Target, a GDSL-type esterase/lipase family protein from Escherichia coli (possibly one domain of it): MEGGVNDLLTQSSVDDIKRNYIDLLFGIKDKNIVLVKTLPVEEKASKNYNGANQKIDKINEAISQYCNSLPNCSIVDVPNEFKNKDVSNLYMDDGVHLKKDGYIYWTNKIKQHLN

Starting antibody Fv: VH: QVQLVQSGAEVKKPGSSVKVSCKASGGSFLSFIISWVRQAPGQGLEWMGWISPLLGATNYAQKFQGRVIITADESSNTAYMELNSLKSEDTAVYYCAKLDYFVDWDDDPPLTAALGIWGQGTMVTVSS VL: DIVLTQTPLSLPVSLGDQASISCRSSQSVPENSLFPSLHWYLQKPGQSPKLLIYKISKRESGVPDRFSGSGSGTDFTLKISRVEAEDLGVYFCSQLDPILSVTFGAGTKLELK

Predicted structure:
């Protein structure tokens, strides 16, 4: 059982994923600030992702608190729309990148909010 | 691995315009926030503005308002900075830079942001 | 408008010296908020700027532990415990404001005596 090295790398792996795949978008449209929450990962793609979505929730809470501190700020909550759908078919095998259809779904949800 | 590659050096006459390109590879270009920063010879760094391609939103530094236009082309994963009515003091290296996010789970909030990924720079020389 | 005042503007050193660079902001930088945030960049000769320290005191990946950042409120410091040749260049402090606009200090040139 080689748990020691894997345990040490688990936190680093989640941090590396978030750094490369966090999509906090800012915009000013008609004097309104728009913030887009970060997407969850597909935790079942790797045991190194166990608990990652709880950590992503903390990031999204910070985004919400920041938006609440700003005048005329709204949040696009695409992660919430993922809850009751089978979106696992929208992720690549790594559980963090979206397939083409997943990317189209995500961008369309963001664009719907902006209109 | 996100990389930003800029167009080559340009020599321009006063009163003309320049358009510098910044091609992104890796990552999801629509979700990027791309800033433009310039540096005159021997001088410091000067932020010019940013674009969010997905949101279709831009923000410009007051100094450049009315002279700078920042655009993006999703089909080529390329951001552009156009500077009009060039003067000799616009001689500078122009950089694009991507806003990058940093996570530390021991922090509250566990997130911060900074310009973490920079292009190689594009020298624009404005001379008679 | 945010103003970042760096001192000194030129810092001549010998290799092995300790170096200390100050940045004073006209606007307070809270430690427990997403923005505004304070960062340090190093620009080596002929290169693009590179992020060195983010959020006051956190080293970017690959940055040696001889670099340390500190400060709070409006006063911030970058220290190099033992200057090496690869540390020479211009150091910029930077503040990212709530609407993602960026302010840079004027820079501090770390150079050999």
């Amino acid at each position: 059982m080689e748990g020691g090295v894997n345990d040490l790398l688990t936190q680093s792996s989640v941090d590396d994923i978030k750094r490369n795949y966090i999509d906090l978008l800012f915009g000013i449209k008609d004097k309104n600030i728009v913030l887009v929450k970060t997407l969850p990962v597909e935790e079942k793609a790797s045991k190194n992702y166990n608990g990652a979505n709880q950590k992503i929730d903390k990031i999204n809470e910070a985004i919400s608190q920041y938006c609440n501190s700003l005048p005329n700020c709204s949040i696009v909550d695409v992660p919430n729309e993922f809850k009751n759908k089978d979106v696992s078919n929208l992720y690549m095998d790594d559980g963090v990148h979206l397939k083409k259809d997943g990317y189209i779904y995500w961008t369309n949800k963001i664009k719907q909010h902006l209109n | 691995q996100v990389q930003l590659v800029q167009s080559g050096a340009e020599v321009k006459k006063p009163g003309s315009s320049v358009k510098v390109s910044c091609k992104a590879s890796g990552g999801s270009f629509l979700s990027f926030i791309i800033s433009w920063v310039r540096q005159a010879p021997g001088q410091g760094l000067e932020w010019m503005g940013w674009i969010s391609p997905l949101l279709g939103a831009t923000n410009y530094a007051q100094k450049f308002q009315g002279r700078v236009i920042i655009t993006a082309d999703e089909s080529s994963n390329t951001a552009y900075m156009e500077l009009n009515s060039l003067k000799s003091e616009d001689t500078a290296v122009y950089y694009c830079a991507k806003l990058d996010y940093f996570v530390d789970w021991d922090d509250d909030p566990p997130l911060t942001a900074a310009l973490g990924i920079w292009g190689q720079g594009t020298m624009v020389t404005v001379s008679s | 408008d945010i103003v970042l005042t760096q001192t000194p503007l030129s810092l001549p050193v010998s290799l092995g010296d300790q170096a200390s660079i100050s940045c004073r902001s006209s606007q307070s930088v809270p430690e427990n908020s997403l923005f505004p945030s304070l960062h340090w960049y190093l620009q080596k000769p002929g290169q693009s700027p590179k992020l060195l320290i983010y959020k006051i005191s956190k080293r970017e990946s690959g940055v040696p532990d001889r670099f340390s950042g500190s400060g709070s409120g409006t006063d911030f410091t970058l220290k190099i415990s033992r200057v090496e040749a690869e540390d020479l260049g211009v150091y910029f402090c930077s503040q990212l404001d709530p609407i993602l606009s960026v302010t840079f200090g004027a820079g501090t040139k770390l150079e050999l005596k």

The site centers on a target loop that includes I22, D23, L24 and L25 and runs into the strand F26, G27, I28. Nearby helices contribute I59, A62 and Y66, as well as Y103, W106 and I110. Binder residues carry H: (heavy) or L: (light), target residues have no prefix, and numbering is sequential along each chain. All structures and effects on binding are model predictions, untested by experiment. The reference is the best design so far, initially the starting Fv.

Round 1 changes W to N at position H:105 in CDR-H3, where tryptophan hydrogen-bonds to D15 and rests against K18, K55 and I59. The mutation is predicted to impair binding and is dropped. The variant cannot be placed reliably on the target. Asparagine probably cannot replace the broad ring that covers isoleucine and the aliphatic stems of the lysines.

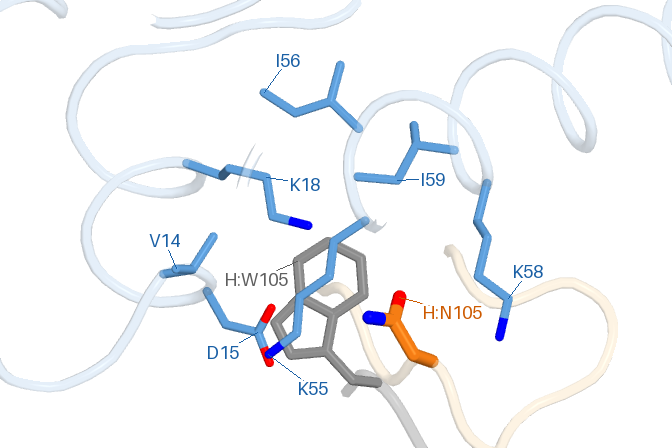
W to N at position H:105 near D15, K18, K55 and I59, with the old side chain gray, the new one orange and target residues blue. Dashes in these pictures mark polar contacts in a single prediction; the discussion ignores those that don't recur across predictions.

Round 2 combines S to F at position H:52, L to N at position L:34 and L to I at position L:100. The serine grazes F26, while the leucines contact Y66 and F26, respectively. This variant is expected to be a weaker binder and is discarded. Its placement is uncertain, so no cause can be assigned, though a polar amide seems a poorer partner than leucine for the Y66 ring.

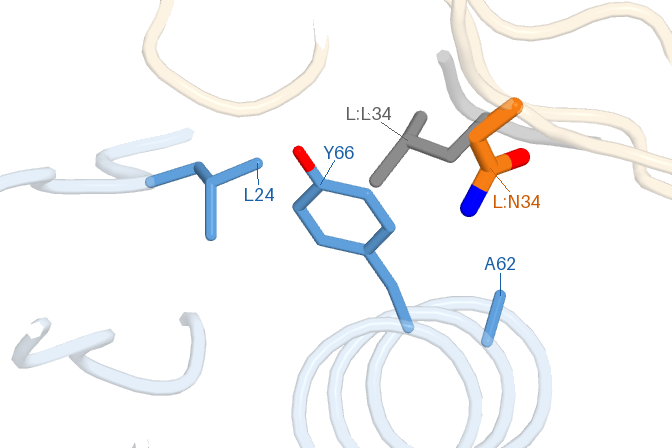
L to N at position L:34, overlaid on the earlier design's pose, with L24, A62 and Y66.

Round 3 makes F to Y at position H:32, L to M at position H:99 and Y to A at position H:101. Of the old residues, only H:Y101 has lasting contacts, lying against I22 and L24 and hydrogen-bonding to the L24 backbone. The set is predicted to improve binding greatly and becomes the reference. H:Y32 brushes D23, H:M99 reaches F26, and H:A101 sits against I22 and D23. Elsewhere, H:S52 gains a hydrogen bond to the F26 backbone and new contacts reach I28 and I59, although H:W105 loses its bond to D15. Removing the bulky ring may let CDR-H3 settle better against the target loop, but the mutations are not separated here.

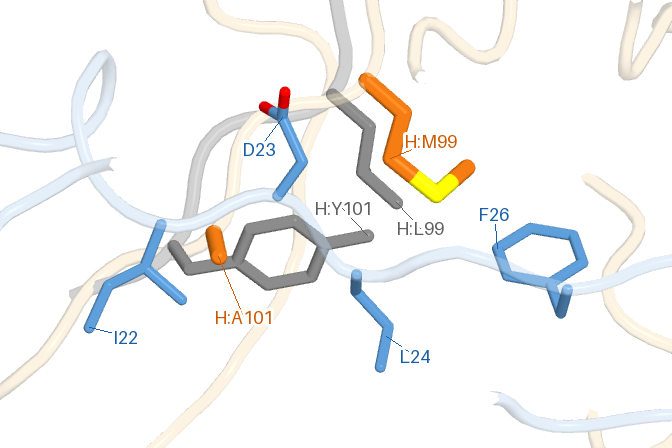
Y to A at position H:101 and L to M at position H:99, with I22, D23, L24 and F26.

In round 4 the mutations are S to L at position H:28, N to F at position H:59 and F to L at position L:35. The serine hydrogen-bonds to Y103, the asparagine touches I28, and the phenylalanine meets L24 and Y66. Together they are predicted to be harmful, and the reference stays. H:L28 lies against Y103 and W106, H:F59 still touches I28, and L:L35 retains only Y66. The added nonpolar surface may not repay the lost hydrogen bond and L24 contact.

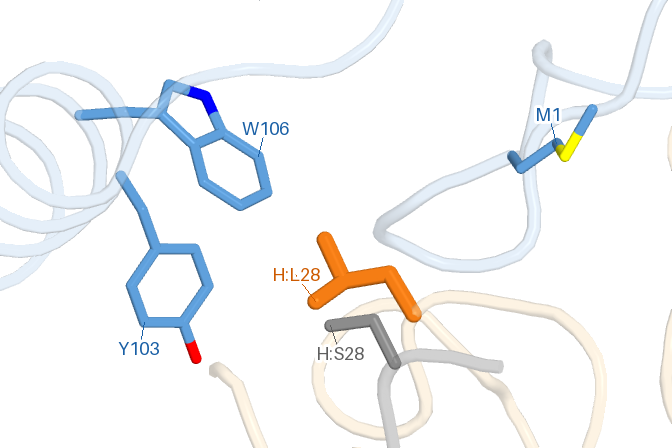
S to L at position H:28, with M1, Y103 and W106.

Round 5 changes P to T at position L:98 in CDR-L3, whose backbone hydrogen-bonds to Y66. The variant is expected to be a stronger binder, and the threonine is carried forward. The backbone bond persists, while L:I99 gains contact with I28, H:L30 with Y103 and H:P110 with A62. Release from proline's ring constraint may allow the loop, and with it the Fv, to seat more closely.

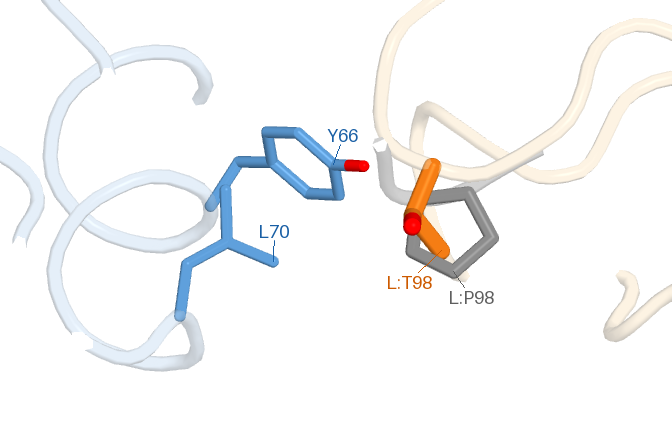
P to T at position L:98, with Y66 and L70.

Round 6 restores starting residues with Y to F at position H:32, A to Y at position H:101 and T to P at position L:98. In the reference these positions engage D23, I22 and Y66, respectively. The reversal is predicted to impair binding severely and is rejected. H:F32 leaves D23, L:P98 lacks the bond to Y66, and H:Y101 regains its L24 contacts while CDR-H2 loses contacts with G27, I28 and V36. The tyrosine may gain locally at the expense of the wider fit. Because H:M99 remains, it seems insufficient alone to explain the gain in round 3.

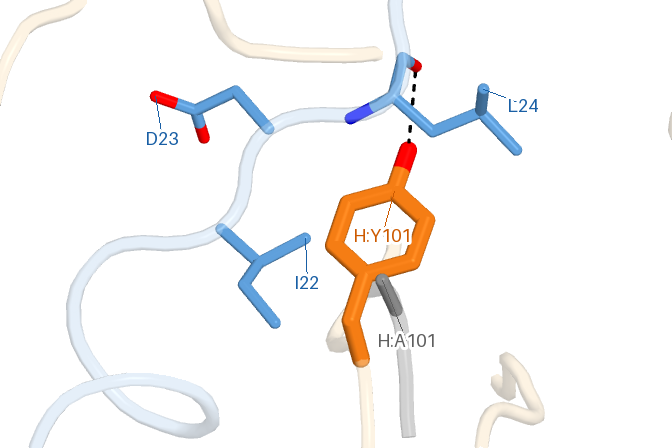
A to Y at position H:101, with I22, D23 and L24.

Round 7 introduces S to T at position H:31, L to F at position H:55 and A to K at position H:113. H:S31 hydrogen-bonds to D23, H:L55 covers L25, F26, G27, V36 and L114, and H:A113 only skims L24. A weaker binder is expected, and none is kept. H:T31 trades D23 for L25 and W106, H:F55 leaves L25 but adds V34 and I110, and H:K113 forms a salt bridge with D23 and a hydrogen bond to the L24 backbone. These attractive additions may be outweighed by the loss of the serine's bond and of the contact between H:A101 and I22.

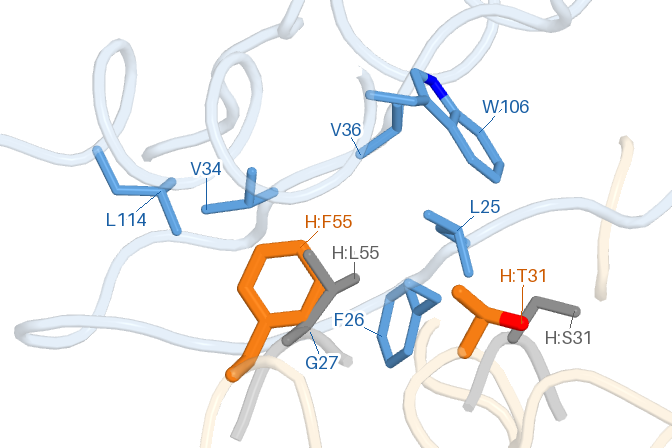
L to F at position H:55 and S to T at position H:31, with L25, F26, G27, V36 and W106.

Round 8 makes S to E at position H:31, L to I at position H:111 and A to R at position H:113. The old residues bond to D23, touch I59 and graze L24, respectively. The combination is predicted to be harmful and is set aside. H:I111 and H:R113 both contact L24, the arginine also bonding to its backbone, but H:E31 puts a negative charge beside D23. Repulsion in place of a hydrogen bond is a plausible cause, and H:A101 again loses I22.

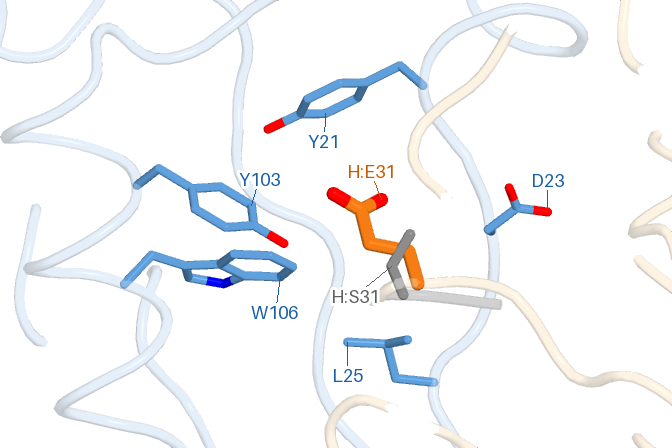
S to E at position H:31, with D23, L25, Y103 and W106.

Round 9 brings together S to T at position H:31, S to V at position H:52 and I to L at position L:99. The serines respectively bond to D23 and lightly touch F26, and the isoleucine contacts I28 and I33. The variant is expected to be a much weaker binder, so the reference stands. L:L99 keeps both partners, but H:T31 again abandons D23, the Fv shifts, and H:L55 loses G27 and V36. H:V52 makes only slight contact with L25 and F26. Branched side chains may fit poorly where the serines approach the target closely.

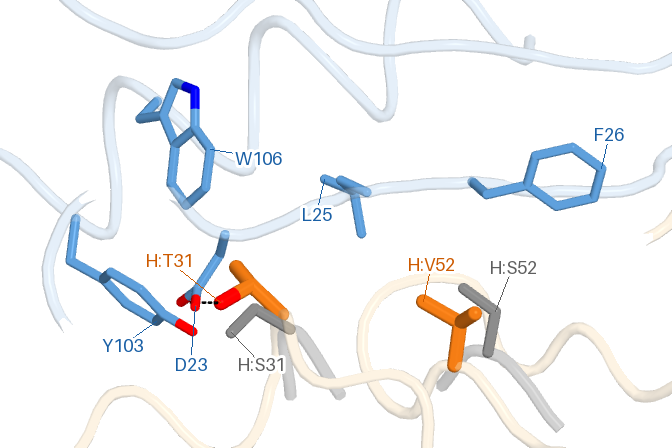
S to T at position H:31 and S to V at position H:52, with D23, L25, F26 and W106.

Round 10 changes L to V at position H:55, T to N at position H:58 and L to V at position L:100. H:L55 spans the patch around G27 and V36, H:T58 brushes I28, and L:L100 contacts F26. The set is predicted to be harmless but offers no gain and is not adopted. H:V55 keeps only L25 and G27, while the other two retain their partners. H:S31 loses its bond to D23, so that bond is not indispensable. New contacts from H:I33 to L25, H:M99 to F26 and H:A101 to D23 may compensate.

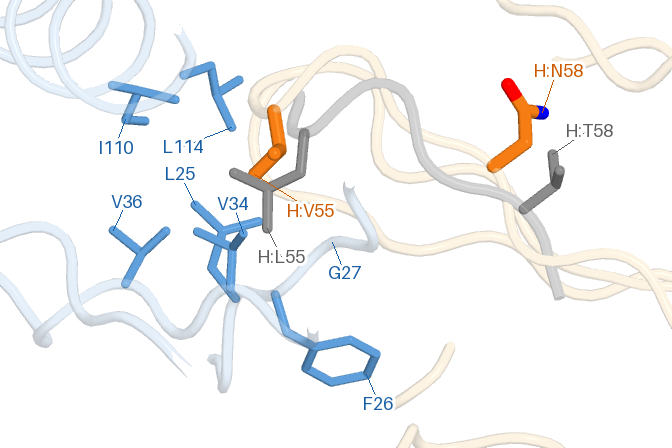
L to V at position H:55 and T to N at position H:58, with L25, F26, G27, V36 and L114.

Round 11 makes S to F at position H:52 alone, replacing the serine at the edge of F26. It is predicted to be very harmful and is discarded. The ring presses against L25 and F26, but neighboring H:L55 loses F26 and V36 and picks up V34. Phenylalanine probably wedges CDR-H2 out of place. With rounds 2 and 9, this suggests room for only a small residue.

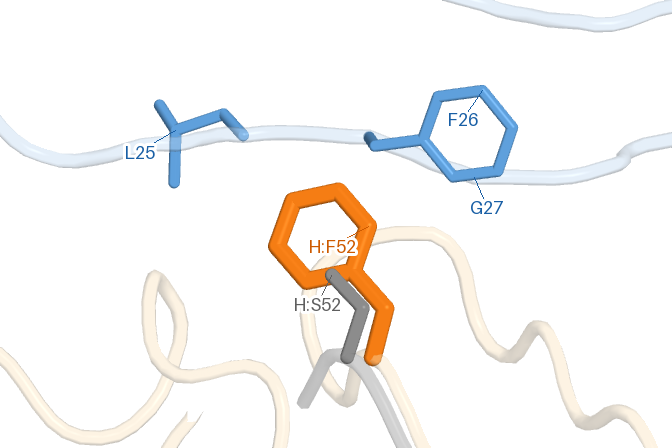
S to F at position H:52, with L25, F26 and G27.

Round 12 changes L to P at position H:54, where leucine lies among L25, W106, T107 and I110. The mutation is predicted to impair binding and is not retained. Proline touches only L25. Although H:L55 picks up I110, the shorter side chain likely leaves the nonpolar helix face poorly covered, and it may also distort the loop.

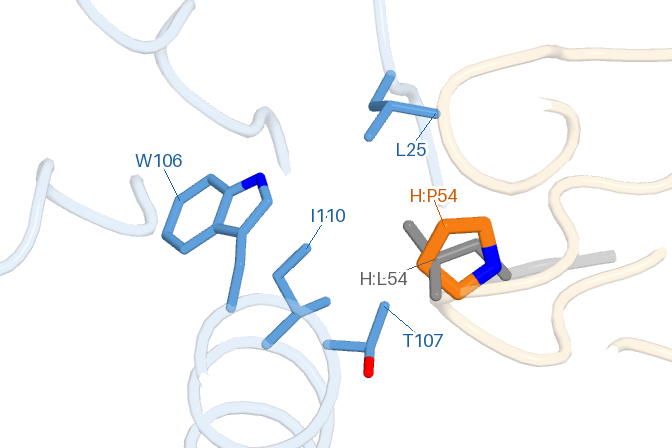
L to P at position H:54, with L25, W106, T107 and I110.

Round 13 combines D to I at position H:100, F to Y at position H:102 and S to A at position L:101, none of which holds a lasting target contact in the reference. The variant is expected to be a stronger binder and becomes the reference. The Fv shifts, H:I100 and H:Y102 both lie against Y21, and L:E60 hydrogen-bonds to it, while L:A101 stays off the target. In this design, H:A101 and H:V103 also form backbone-to-backbone hydrogen bonds with I22 and N20. Enclosing the Y21 ring may explain the gain, although individual contributions are unresolved.

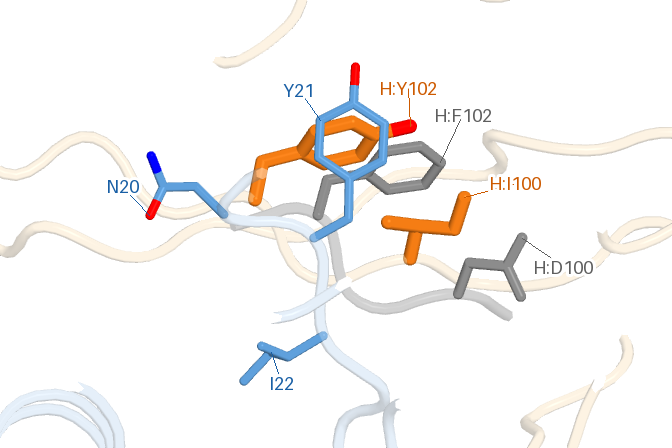
D to I at position H:100 and F to Y at position H:102, with N20, Y21 and I22.

Round 14 makes S to I at position H:31, A to Y at position H:101 and Y to T at position H:102. The serine touches Q11 and bonds to D23, the alanine pairs with I22, and the tyrosine contacts Y21. The set is predicted to impair binding greatly and is rejected. No dependable arrangement emerges. Crowding at H:31 and H:101 would fit earlier rounds, and threonine may also cover Y21 less well.

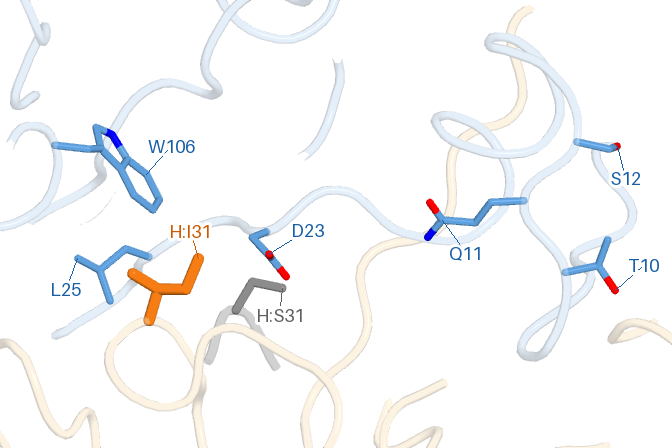
S to I at position H:31, with Q11, D23, L25 and W106.

Round 15 introduces S to L at position H:31, V to L at position H:103 and L to G at position L:34. The old residues engage Q11 and D23, N20, and Y66, respectively. A far weaker binder is expected, and the reference is unchanged. The binding geometry is again unresolved. Leucine cannot supply the serine's hydroxyl, and glycine has no side chain to offer Y66, so either could contribute.

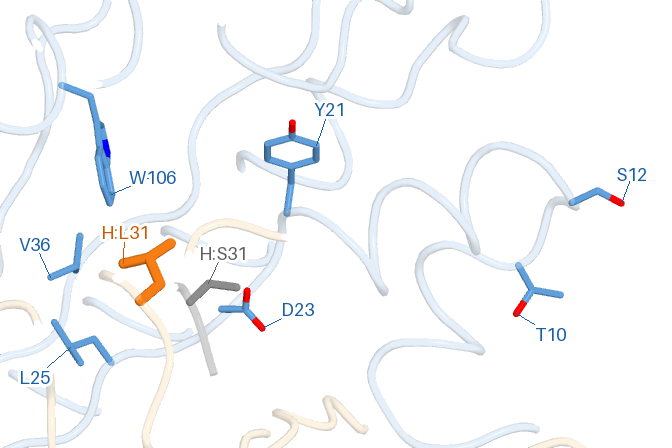
S to L at position H:31, with Y21, D23, L25 and W106.

The best design overall comes from round 13. It carries H:Y32, H:M99, H:I100, H:A101, H:Y102, L:T98 and L:A101, has a confidently modelled interface, and is predicted to bind far better than the starting Fv.

Final sequence: VH: QVQLVQSGAEVKKPGSSVKVSCKASGGSFLSYIISWVRQAPGQGLEWMGWISPLLGATNYAQKFQGRVIITADESSNTAYMELNSLKSEDTAVYYCAKMIAYVDWDDDPPLTAALGIWGQGTMVTVSS VL: DIVLTQTPLSLPVSLGDQASISCRSSQSVPENSLFPSLHWYLQKPGQSPKLLIYKISKRESGVPDRFSGSGSGTDFTLKISRVEAEDLGVYFCSQLDTILAVTFGAGTKLELK

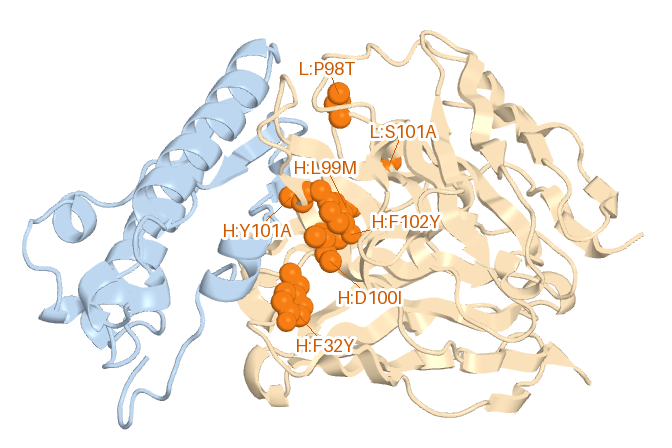
The whole final complex, with the target pale blue, the binder pale orange and side chains that differ from the start as orange spheres.

The predictions favor a binder that lies closely along the target from N20 to I28, with small residues where the chains approach and larger nonpolar ones on either side. Serine is preferred at H:31 beside D23, which also forms a salt bridge with H:K98, and at H:52 against the F26 backbone. Alanine at H:101 suits the pairing with I22, while isoleucine at H:100 and tyrosine at H:102 cover Y21. On the flanks, the predictions favor leucine at H:54 against W106 and I110, tryptophan at H:105 near I59, and threonine over proline at L:98. H:L55 on the strand, and L:L34 and L:F35 against Y66, supply further nonpolar cover, with valine apparently tolerated at H:55.

The changes to avoid are added bulk at H:52 and shorter side chains at H:54 or H:105. On the less direct evidence of combined mutations, the predictions also disfavor larger or acidic residues at H:31, tyrosine at H:101, and polar or absent side chains at L:34. An extra local contact appears to be of little value when it displaces the neighboring loops.